# Mutating a minibinder against a Strongyloides glutaredoxin domain-containing protein

Target sequence: MSFITSFIRFFYRNKPSQEKMAEVKKWIDEDIAGNKIFVISKSYCPYCVKAKKALESFSLKEGSMKWMDIENHPDMNAIQDYMGALTGSRSVPKVFIGGKYLGGGDDTVAAKSNGTLEKMLRDVEAI

Starting binder sequence: PPLSRREKRRLHRLFLRGMRRQRREALEDFYERAREEEAAAGEGERRAKRREARRGLRQLERWLERLQRRLYRRFLRELNQ

Predicted complex (target, then binder):
């Protein structure tokens, strides 16, 4: 029964409270600032897969990337609402390098293609 | 006590609605990103972005179908315990 009730609650959940939004903002800002590479993702999203392949095409140092799949996170809506406020859209992926927003999957691939992704990764010592 | 037939039917309806919502939300998220990437593309690249989006959509739909089949089997197992 716990699986059934958890699944149902997840899809009938209420809009996030102001307190929940403040909590989510706090730990997201900490993760953005505290990780060389931080990615908000959904594991089934093809654009997220594209971003991951581009990032992992480099020999990333252990511990340099925090990858968060949010599709089963109880605060998914609050996380995406904050991403909308922070980046201008709720969509995934959201790729942050050195505390700065890079973009989504195509932005990551474009940065790889023009050499700026490698520079960003070296600047934060992820490679 | 065990769940009545009426309670089982109600949970079944709610679970199916939850799966439909799960699919809808995943597709809406996908299309939002796809629209953003097409809009950011140069004019000469937009057709290629639309083709990529169509391929990505097929991949997403296949993944959702597999996921939801697994979820539904697990639901039936727990419902009948």
């Amino acid at each position: 029964m716990s699986f059934i009730t958890s699944f149902i609650r997840f899809f009938y959940r209420n809009k996030p409270s102001q307190e929940k939004m403040a909590e989510v903002k706090k730990w997201i800002d900490e993760d953005i600032a505290g990780n060389k590479i931080f990615v908000i993702s959904k594991s089934y999203c093809p654009y997220c897969v594209k971003a991951k392949k581009a990032l992992e095409s480099f020999s990333l140092k252990e511990g340099s990337m925090k990858w968060m799949d949010i599709e089963n996170h109880p605060d998914m809506n609050a996380i995406q609402d904050y991403m909308g406020a922070l980046t201008g859209s709720r969509s995934v992926p959201k790729v942050f390098i050195g505390g700065k927003y890079l973009g989504g999957g195509d932005d990551t691939v474009a940065a790889k293609s023009n050499g700026t992704l490698e520079k960003m990764l070296r600047d934060v010592e992820a490679i | 006590p065990p769940l009545s037939r009426r309670e089982k039917r109600r949970l079944h309806r709610l679970f199916l609605r939850g799966m439909r919502r799960q699919r809808r939300e995943a597709l809406e998220d996908f299309y939002e990103r796809a629209r953003e990437e097409e809009a950011a593309a140069g004019e000469g690249e937009r057709r290629a972005k639309r083709r990529e989006a169509r391929r990505g959509l097929r991949q997403l739909e296949r993944w959702l179908e597999r996921l939801q089949r697994r979820l539904y089997r697990r639901f039936l197992r727990e419902l009948n315990q």

All structures and binding outcomes described here were computed rather than measured.

## Leu14Met/Arg33Ala/Glu36Lys

The first candidate, carrying Leu14Met/Arg33Ala/Glu36Lys in the binder's first helix, was probably indistinguishable in predicted binding from the starting design, which remained the baseline. Met14 kept leucine's packing against target Ile8 and Tyr12. Arg33 had hydrogen-bonded to the backbone of the target's Ser91–Pro93 loop, which alanine could not do. Lys36, meanwhile, exchanged hydrogen bonds to target Ser89 and Ser91 for salt bridges with Asp106 and Asp107, so gains and losses may have cancelled.

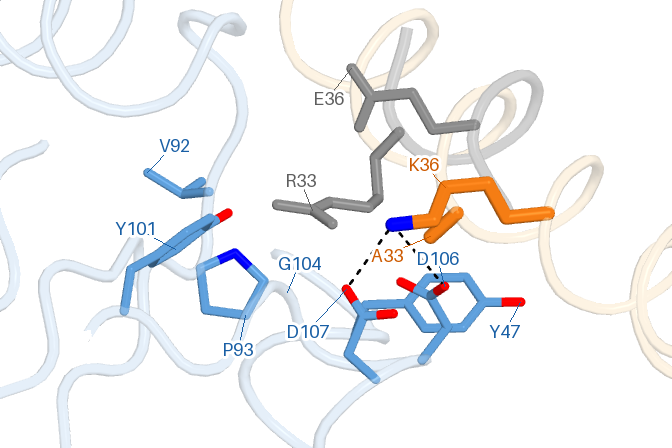
Arg33Ala and Glu36Lys near target Tyr47, Val92, Pro93, Asp106 and Asp107, with old side chains gray, new ones orange and target residues blue. Here and below, any dashes link polar atoms that lie close in one sampled model; the text goes by what most predictions agree on, which may be fewer bonds.

## Gly18Ala/Arg21Leu/Glu36Leu

With Gly18Ala/Arg21Leu/Glu36Leu, predicted binding rose, and this candidate became the baseline. Gly18 had only grazed the target's hydrophobic N-terminal helix, whereas alanine's methyl group settled against Phe7 and Ile8. Leu21 gave up arginine's hydrogen bond to the backbone of target Phe11 but lay against both Phe11 and Tyr12. Leu36 lost the bonds to the target's serines. Better nonpolar packing was a plausible explanation, and alanine also favors a helix more than glycine does, but no mutation was tested alone.

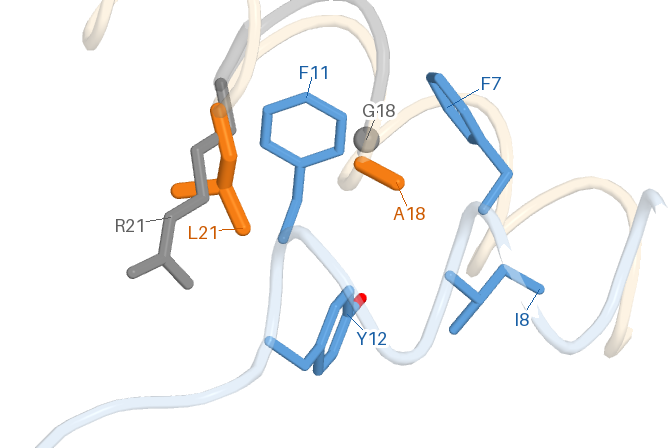
Gly18Ala and Arg21Leu beside target Phe7, Ile8, Phe11 and Tyr12.

## Leu11Met/Asp29Trp/Ala53Lys/Phe75Trp

As a result of Leu11Met/Asp29Trp/Ala53Lys/Phe75Trp, predicted affinity was neither appreciably gained nor lost, and the baseline stayed. The binder did, however, dock differently. Asp29 had paired with target Lys42 and hydrogen-bonded to Gln80, while Trp29 lay against Ser6 and Phe10. Binder positions 11 and 75 moved from the target's N-terminus to Tyr44, and Lys53 just brushed target Phe3. The tie therefore said little about how these side chains would suit the original arrangement.

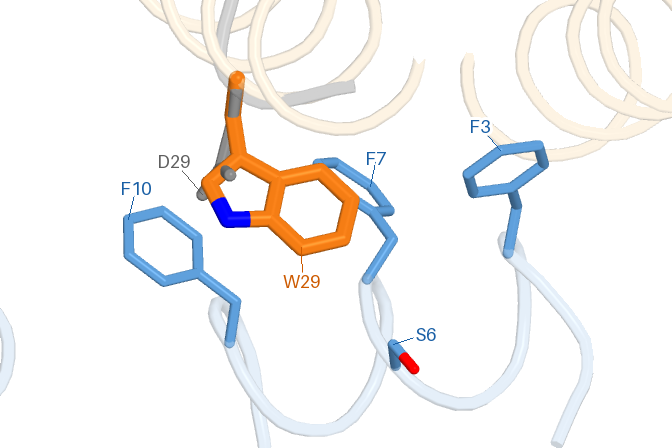
Asp29Trp near target Phe3, Ser6, Phe7 and Phe10, with the old binder laid onto the new pose.

## Leu3Val/Arg33Glu/Leu71Phe/Phe75Ile

For Leu3Val/Arg33Glu/Leu71Phe/Phe75Ile, the prediction was greatly reduced binding, and the candidate was dropped. The three hydrophobic replacements kept their partners on the target's N-terminal segment. Glu33 still touched target Tyr47 and bonded to Ser91, but lost arginine's hydrogen bonds to the loop backbone. A carboxylate cannot donate to backbone carbonyls, and this one sat in a region that already held the target's acidic Asp106, making it the likeliest suspect.

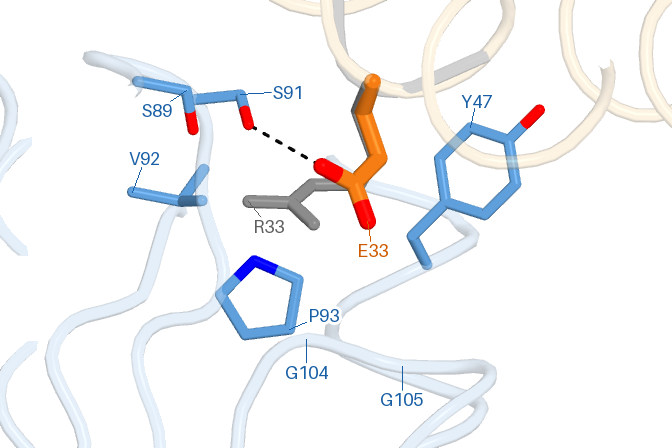
Arg33Glu beside target Tyr47, Ser91, Val92 and Pro93.

## Leu14Glu/Met19Leu/Glu25Asp/Gly56Leu

Leu14Glu/Met19Leu/Glu25Asp/Gly56Leu came out as probably tighter than the baseline in the prediction, and replaced it. In the binder's second helix, Gly56 had scarcely reached target Pro46; leucine covered both Pro46 and Tyr47, and binder Leu60 now met Pro46 too. Asp25 kept the salt bridge to target Lys42 and added one to Arg13. Leu19 stayed on target Phe7, while Glu14 kept Ile8 but let go of Tyr12. Filling the space over the proline and tyrosine rings was an attractive explanation, though the mutations could not be separated.

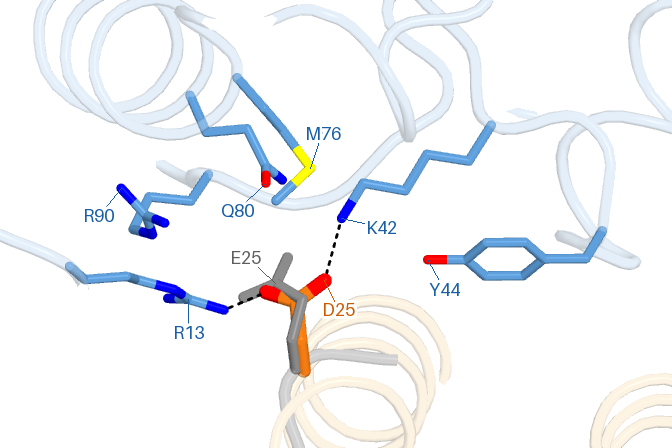
Glu25Asp among target Arg13, Lys42, Tyr44 and Met76.

## Leu3Arg/Gln22Leu/Glu37Tyr/Glu78Asp

When Leu3Arg/Gln22Leu/Glu37Tyr/Glu78Asp was tried, modelled binding dropped, so the baseline was kept. Arg3 left target Met1, Leu22 held Phe11 but lost Phe7, and Asp78 shifted from Phe3 to Ile4. Tyr37 looked favorable, removing a negative charge near target Asp106 and Asp107 and making new hydrogen bonds to Asp107 and the Gly105 backbone. Poorer coverage of the target's N-terminal helix may have outweighed those bonds.

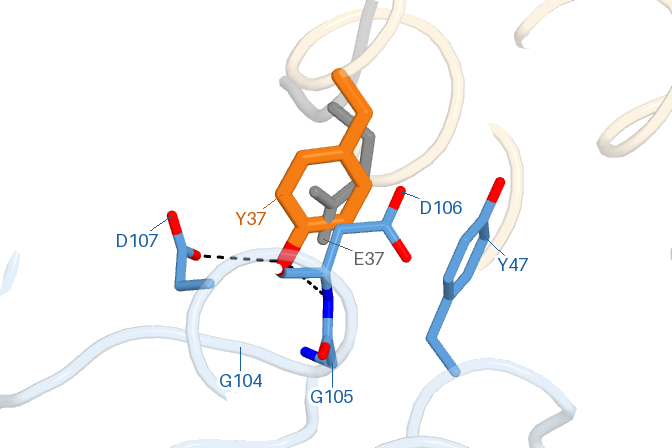
Glu37Tyr beside target Tyr47, Gly105, Asp106 and Asp107.

## Leu21Phe/Glu32Asp/Lys49Glu

Leu21Phe/Glu32Asp/Lys49Glu cost predicted affinity and was not carried forward. Phe21 rested on target Phe11 as leucine had. The shorter Asp32 still bonded to target Ser91 but no longer reached the backbone of Arg90 and Ser91. At binder position 49, reversing the charge turned a salt bridge with target Asp106 into a like-charge encounter. Either polar mutation could have accounted for the loss.

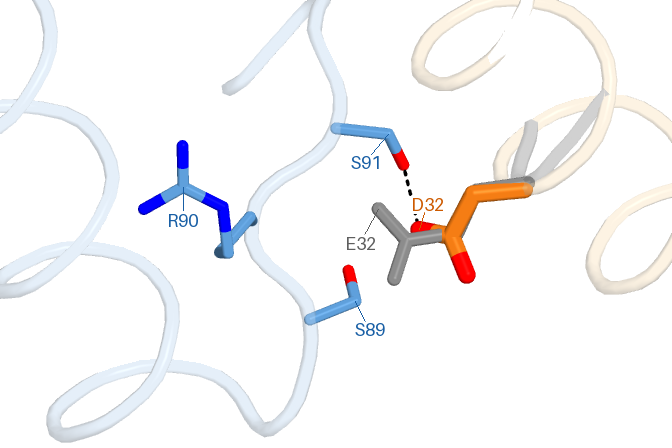
Glu32Asp beside target Ser89, Arg90 and Ser91.

## Glu14Tyr/Leu19Phe/Asp29Gln/Glu52Pro

The prediction for Glu14Tyr/Leu19Phe/Asp29Gln/Glu52Pro was far weaker binding, and the baseline stood. No reliable docking emerged, so the new contacts could not be read. In the baseline, binder residues 14 and 19 had touched target Ile8 and Phe7, while Asp29 and Glu52 had paired with target Lys42 and Lys50. Both of those charges were gone, and proline, lacking an amide hydrogen, may also have disturbed the second helix.

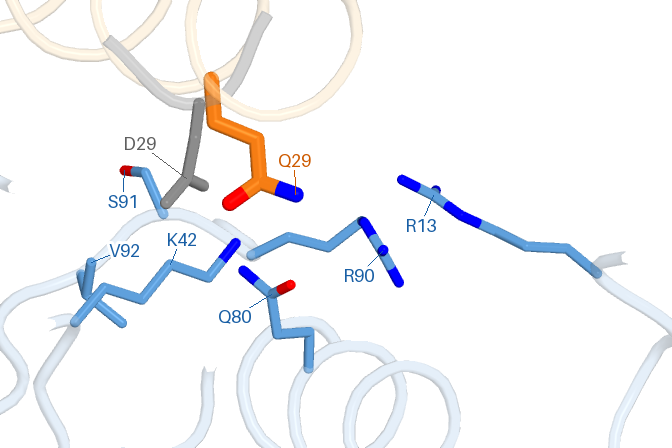
Asp29Gln near target Lys42, Gln80 and Ser91, with the variant laid onto the earlier design's pose.

## Glu52Tyr

Glu52Tyr alone was predicted to be looser than the baseline and was set aside. Tyrosine lay against target Lys50 and hydrogen-bonded to it, but could not replace glutamate's salt bridge. Binding was expected to fall even though a like-charge approach to target Asp106 had been relieved, which suggested that pairing with Lys50 mattered more.

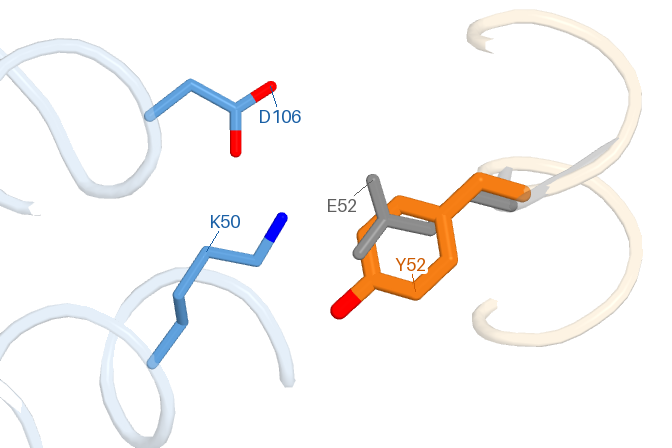
Glu52Tyr beside target Lys50 and Asp106.

## Ala18Trp

With Ala18Trp, modelled binding dropped steeply, and alanine was retained. The indole reached target Phe7, Phe10 and Phe11 but lost Ile8. Binder Glu14 also came off target Ile8, Leu19 off Phe7, and Leu3 off Met1. The ring was probably too bulky for a spot where the helices approached closely, making its own contacts at its neighbors' expense.

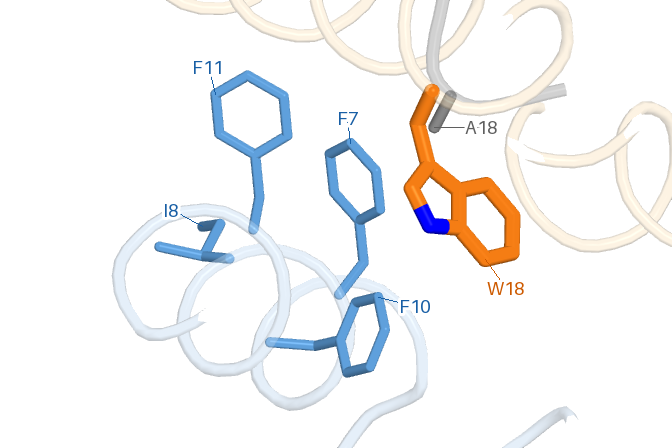
Ala18Trp among target Phe7, Ile8, Phe10 and Phe11.

## Ala53Leu

As a result of Ala53Leu, predicted affinity was lost, leaving the baseline unchanged. Alanine had lightly brushed target Tyr47, and the larger leucine found no persistent partner at all. Elsewhere, binder Glu32 lost its hydrogen bonds to target Ser91. That could have reflected a small shift in seating, but the local contacts did not explain the result.

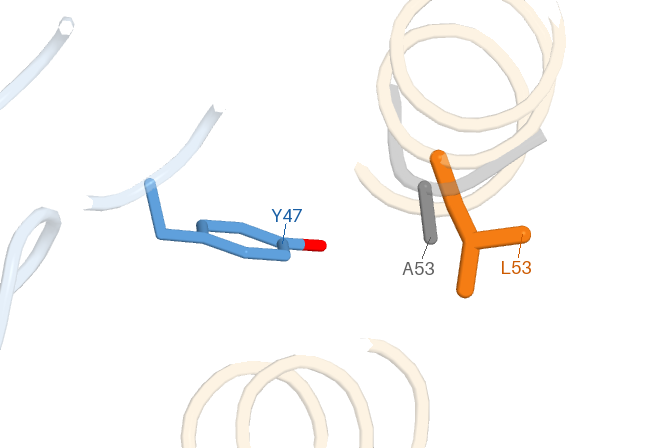
Ala53Leu near target Tyr47.

## Leu19Val/Arg33Met/Leu56Phe

Leu19Val/Arg33Met/Leu56Phe was predicted to reduce binding and went no further. Val19 remained on target Phe7. Phe56 kept Pro46 and Tyr47 and extended to Lys50, although binder Phe30 lost Pro46. Met33 preserved the packing on target Tyr47 but made none of arginine's hydrogen bonds to the loop. That loss may have mattered more here than with the earlier alanine, which had been accompanied by new salt bridges from Lys36.

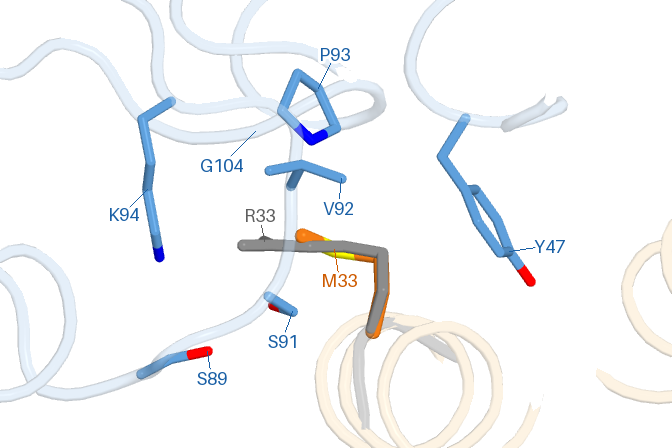
Arg33Met beside target Tyr47, Ser91, Val92 and Lys94.

## Arg17Glu/Leu21Phe/Arg33Glu/Leu36Glu

Arg17Glu/Leu21Phe/Arg33Glu/Leu36Glu came out as far looser than the baseline in the prediction and was discarded. Glu17 lost arginine's faint contact with target Tyr12, while Phe21 and Glu36 kept much the same contacts as before. Glu33 abandoned the target's Ser91–Val92 loop and bonded instead to the Gly105 backbone. Glutamate at position 33 had again accompanied a large predicted loss, consistent with a poor fit near the target's aspartates, though again among other mutations.

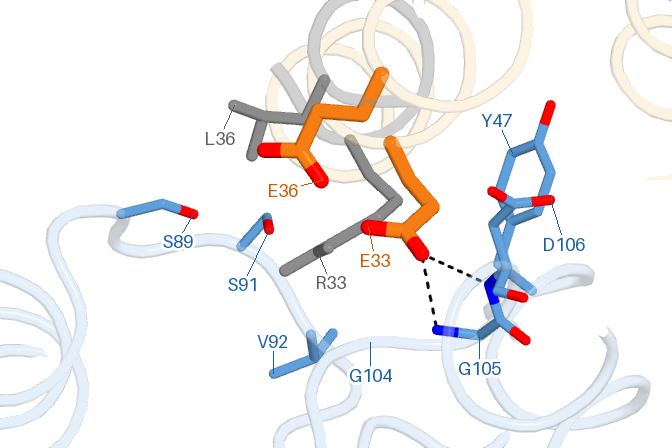
Arg33Glu and Leu36Glu near target Tyr47, Ser89, Ser91, Gly105 and Asp106.

## Asp29Ser/Glu32Asp/Trp63Arg/Leu79Val

When Asp29Ser/Glu32Asp/Trp63Arg/Leu79Val was tried, computed binding fell sharply, and the baseline held. Ser29 lost the salt bridge to target Lys42 and the hydrogen bond to Gln80, Asp32 made no lasting contact, and binder Arg33 let go of the loop backbone. Arg63 stayed on target Tyr44, and Val79 remained marginal to Ile4. Shortening the side chains at 29 and 32 appeared to have unravelled the polar center of the interface.

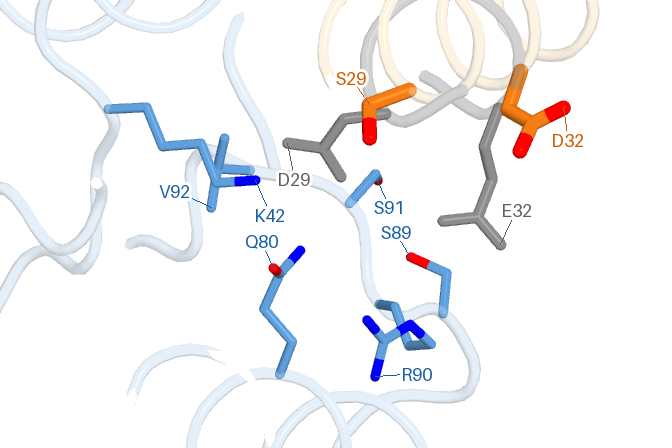
Asp29Ser and Glu32Asp near target Lys42, Gln80, Arg90 and Ser91.

## Ala53Glu/Leu56Glu/Leu60Lys

Ala53Glu/Leu56Glu/Leu60Lys brought a large loss of predicted affinity and was not kept. The model could not place this binder with any confidence. The two leucines had covered target Tyr44, Pro46 and Tyr47, with Ala53 at the edge of that patch. Burying charged groups against those rings would mean shedding water with little in return, a likely reason for the outcome.

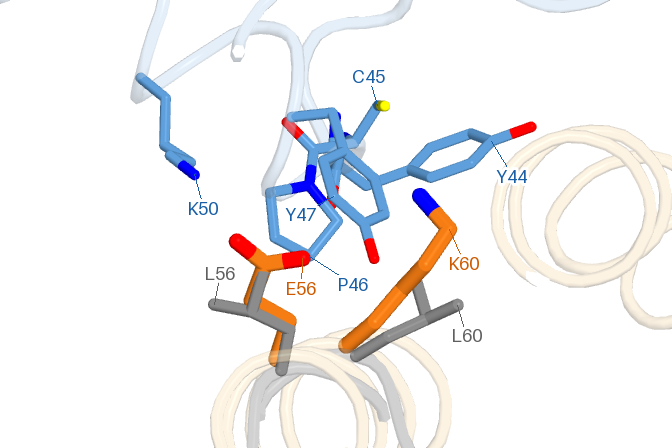
Leu56Glu and Leu60Lys near target Tyr44, Pro46 and Tyr47, with the variant laid onto the earlier design's pose.

## Glu37Arg

For Glu37Arg, the prediction was reduced binding, so glutamate stayed. Arginine turned a like-charge approach to target Asp106 into a salt bridge and hydrogen-bonded to Tyr47. However, it lost the bond to the Asp106 backbone and brought positive charge near target Lys50, while binder Glu32 and Arg33 lost bonds to target Ser91 and Val92. The new ion pair apparently did not make up for these disturbances.

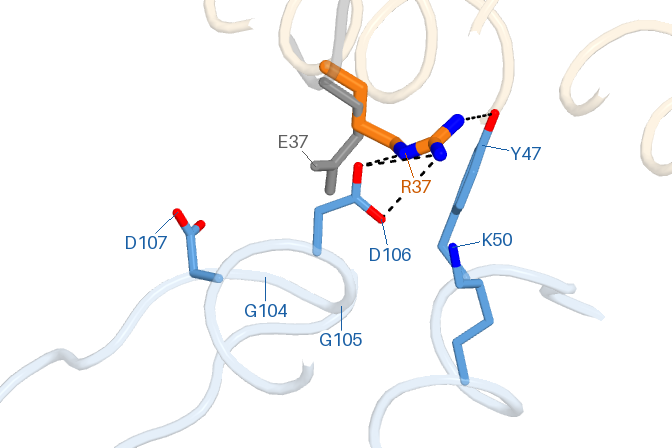
Glu37Arg among target Tyr47, Lys50, Asp106 and Asp107.

## Phe75Tyr

Phe75Tyr was probably indistinguishable from the baseline in predicted binding and was not adopted. Both rings rested on target Ile4, and the added hydroxyl made no hydrogen bond to the target. Binder Glu78 picked up contacts with target Phe3 and Ile4, with no evident benefit.

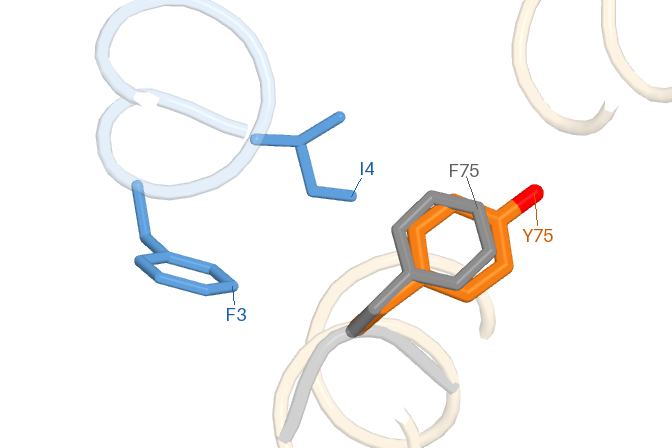
Phe75Tyr beside target Phe3 and Ile4.

## Ala18Lys/Gln22Met/Phe30Ile/Glu52Gln

With Ala18Lys/Gln22Met/Phe30Ile/Glu52Gln, predicted binding dropped a long way, and the baseline remained. There was no dependable pose to inspect. Lys18 put a long, charged side chain where alanine had fitted against target Phe7 and Ile8, and Met22 replaced a glutamine lying on Phe7 and Phe11. Ile30 removed the ring that had covered target Pro46 and Tyr47, and Gln52 the charge paired with Lys50. The single mutations at 18 and 52 made those positions suspects, without clearing the others.

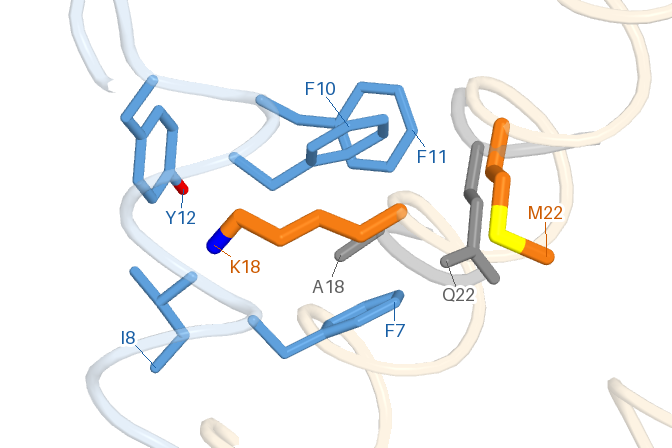
Ala18Lys and Gln22Met near target Phe7, Ile8, Phe11 and Tyr12.

## Trp63Arg

As a result of Trp63Arg alone, predicted affinity was gained, and this candidate became the baseline. Arginine lay against target Tyr44 as tryptophan had, while binder Leu67 now reached that ring too and binder Arg17 met target Tyr12. A flexible side chain, capable of a cation–π interaction, may have let the helix settle more snugly. Binder Asp25 lost its bridge to target Arg13, suggesting that pair was dispensable. The earlier large loss in a candidate containing Trp63Arg therefore probably came from the accompanying mutations.

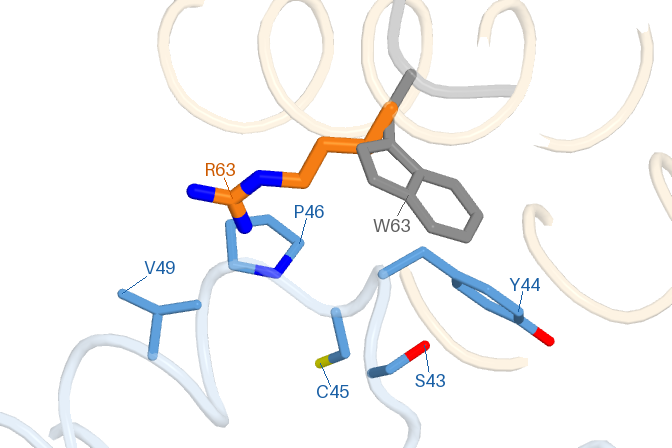
Trp63Arg beside target Ser43, Tyr44, Cys45 and Pro46.

## The final design

The best design combined Gly18Ala/Arg21Leu/Glu36Leu, Leu14Glu/Met19Leu/Glu25Asp/Gly56Leu and Trp63Arg. It was predicted to bind far better than the starting design, with a confidently modelled interface.

Final sequence: PPLSRREKRRLHREFLRALRLQRRDALEDFYERARLEEAAAGEGERRAKRREARRLLRQLERRLERLQRRLYRRFLRELNQ

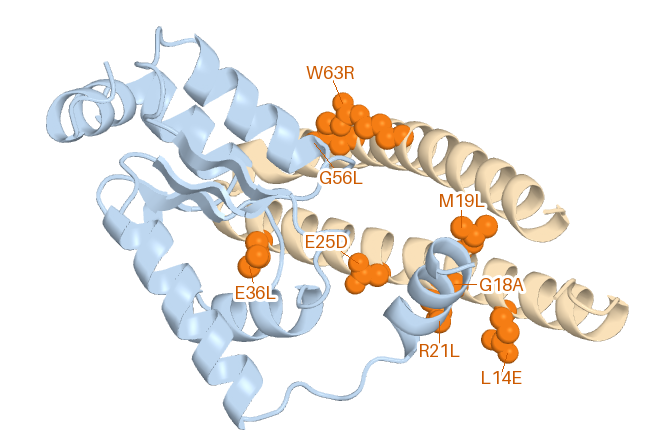
The whole final complex, with the target pale blue, the binder pale orange and side chains that differ from the start as orange spheres.

## What this target wants from a binder

The predictions favored close nonpolar coverage of two target surfaces. The N-terminal helix, with Phe3, Ile4, Phe7, Ile8 and Phe11, was met by binder Phe15, Leu19, Leu21, Leu71 and an aromatic ring at 75, with a small alanine at 18. Target Tyr44, Pro46 and Tyr47 were covered by binder Phe30 and leucines at 56, 60, 64 and 67, with arginine preferred over tryptophan at 63.

Around these patches, the predictions favored specific polar partners: binder acids at 25 and 29 for target Lys42, Glu52 for target Lys50, and Lys49 for target Asp106. The target's Arg90–Pro93 loop appeared best served by the reach of binder Glu32 and the hydrogen-bond donors of Arg33, although alanine at 33 was tolerated alongside Lys36.

Single mutations argued against bulk at binder position 18, leucine at 53, arginine at 37 and replacing the acid at 52 with tyrosine. Combined mutations argued, less directly, against glutamate at 33, shorter side chains at 29 and 32, and charges at 56 and 60. A new contact tended not to improve predicted binding when it came at the cost of those around it.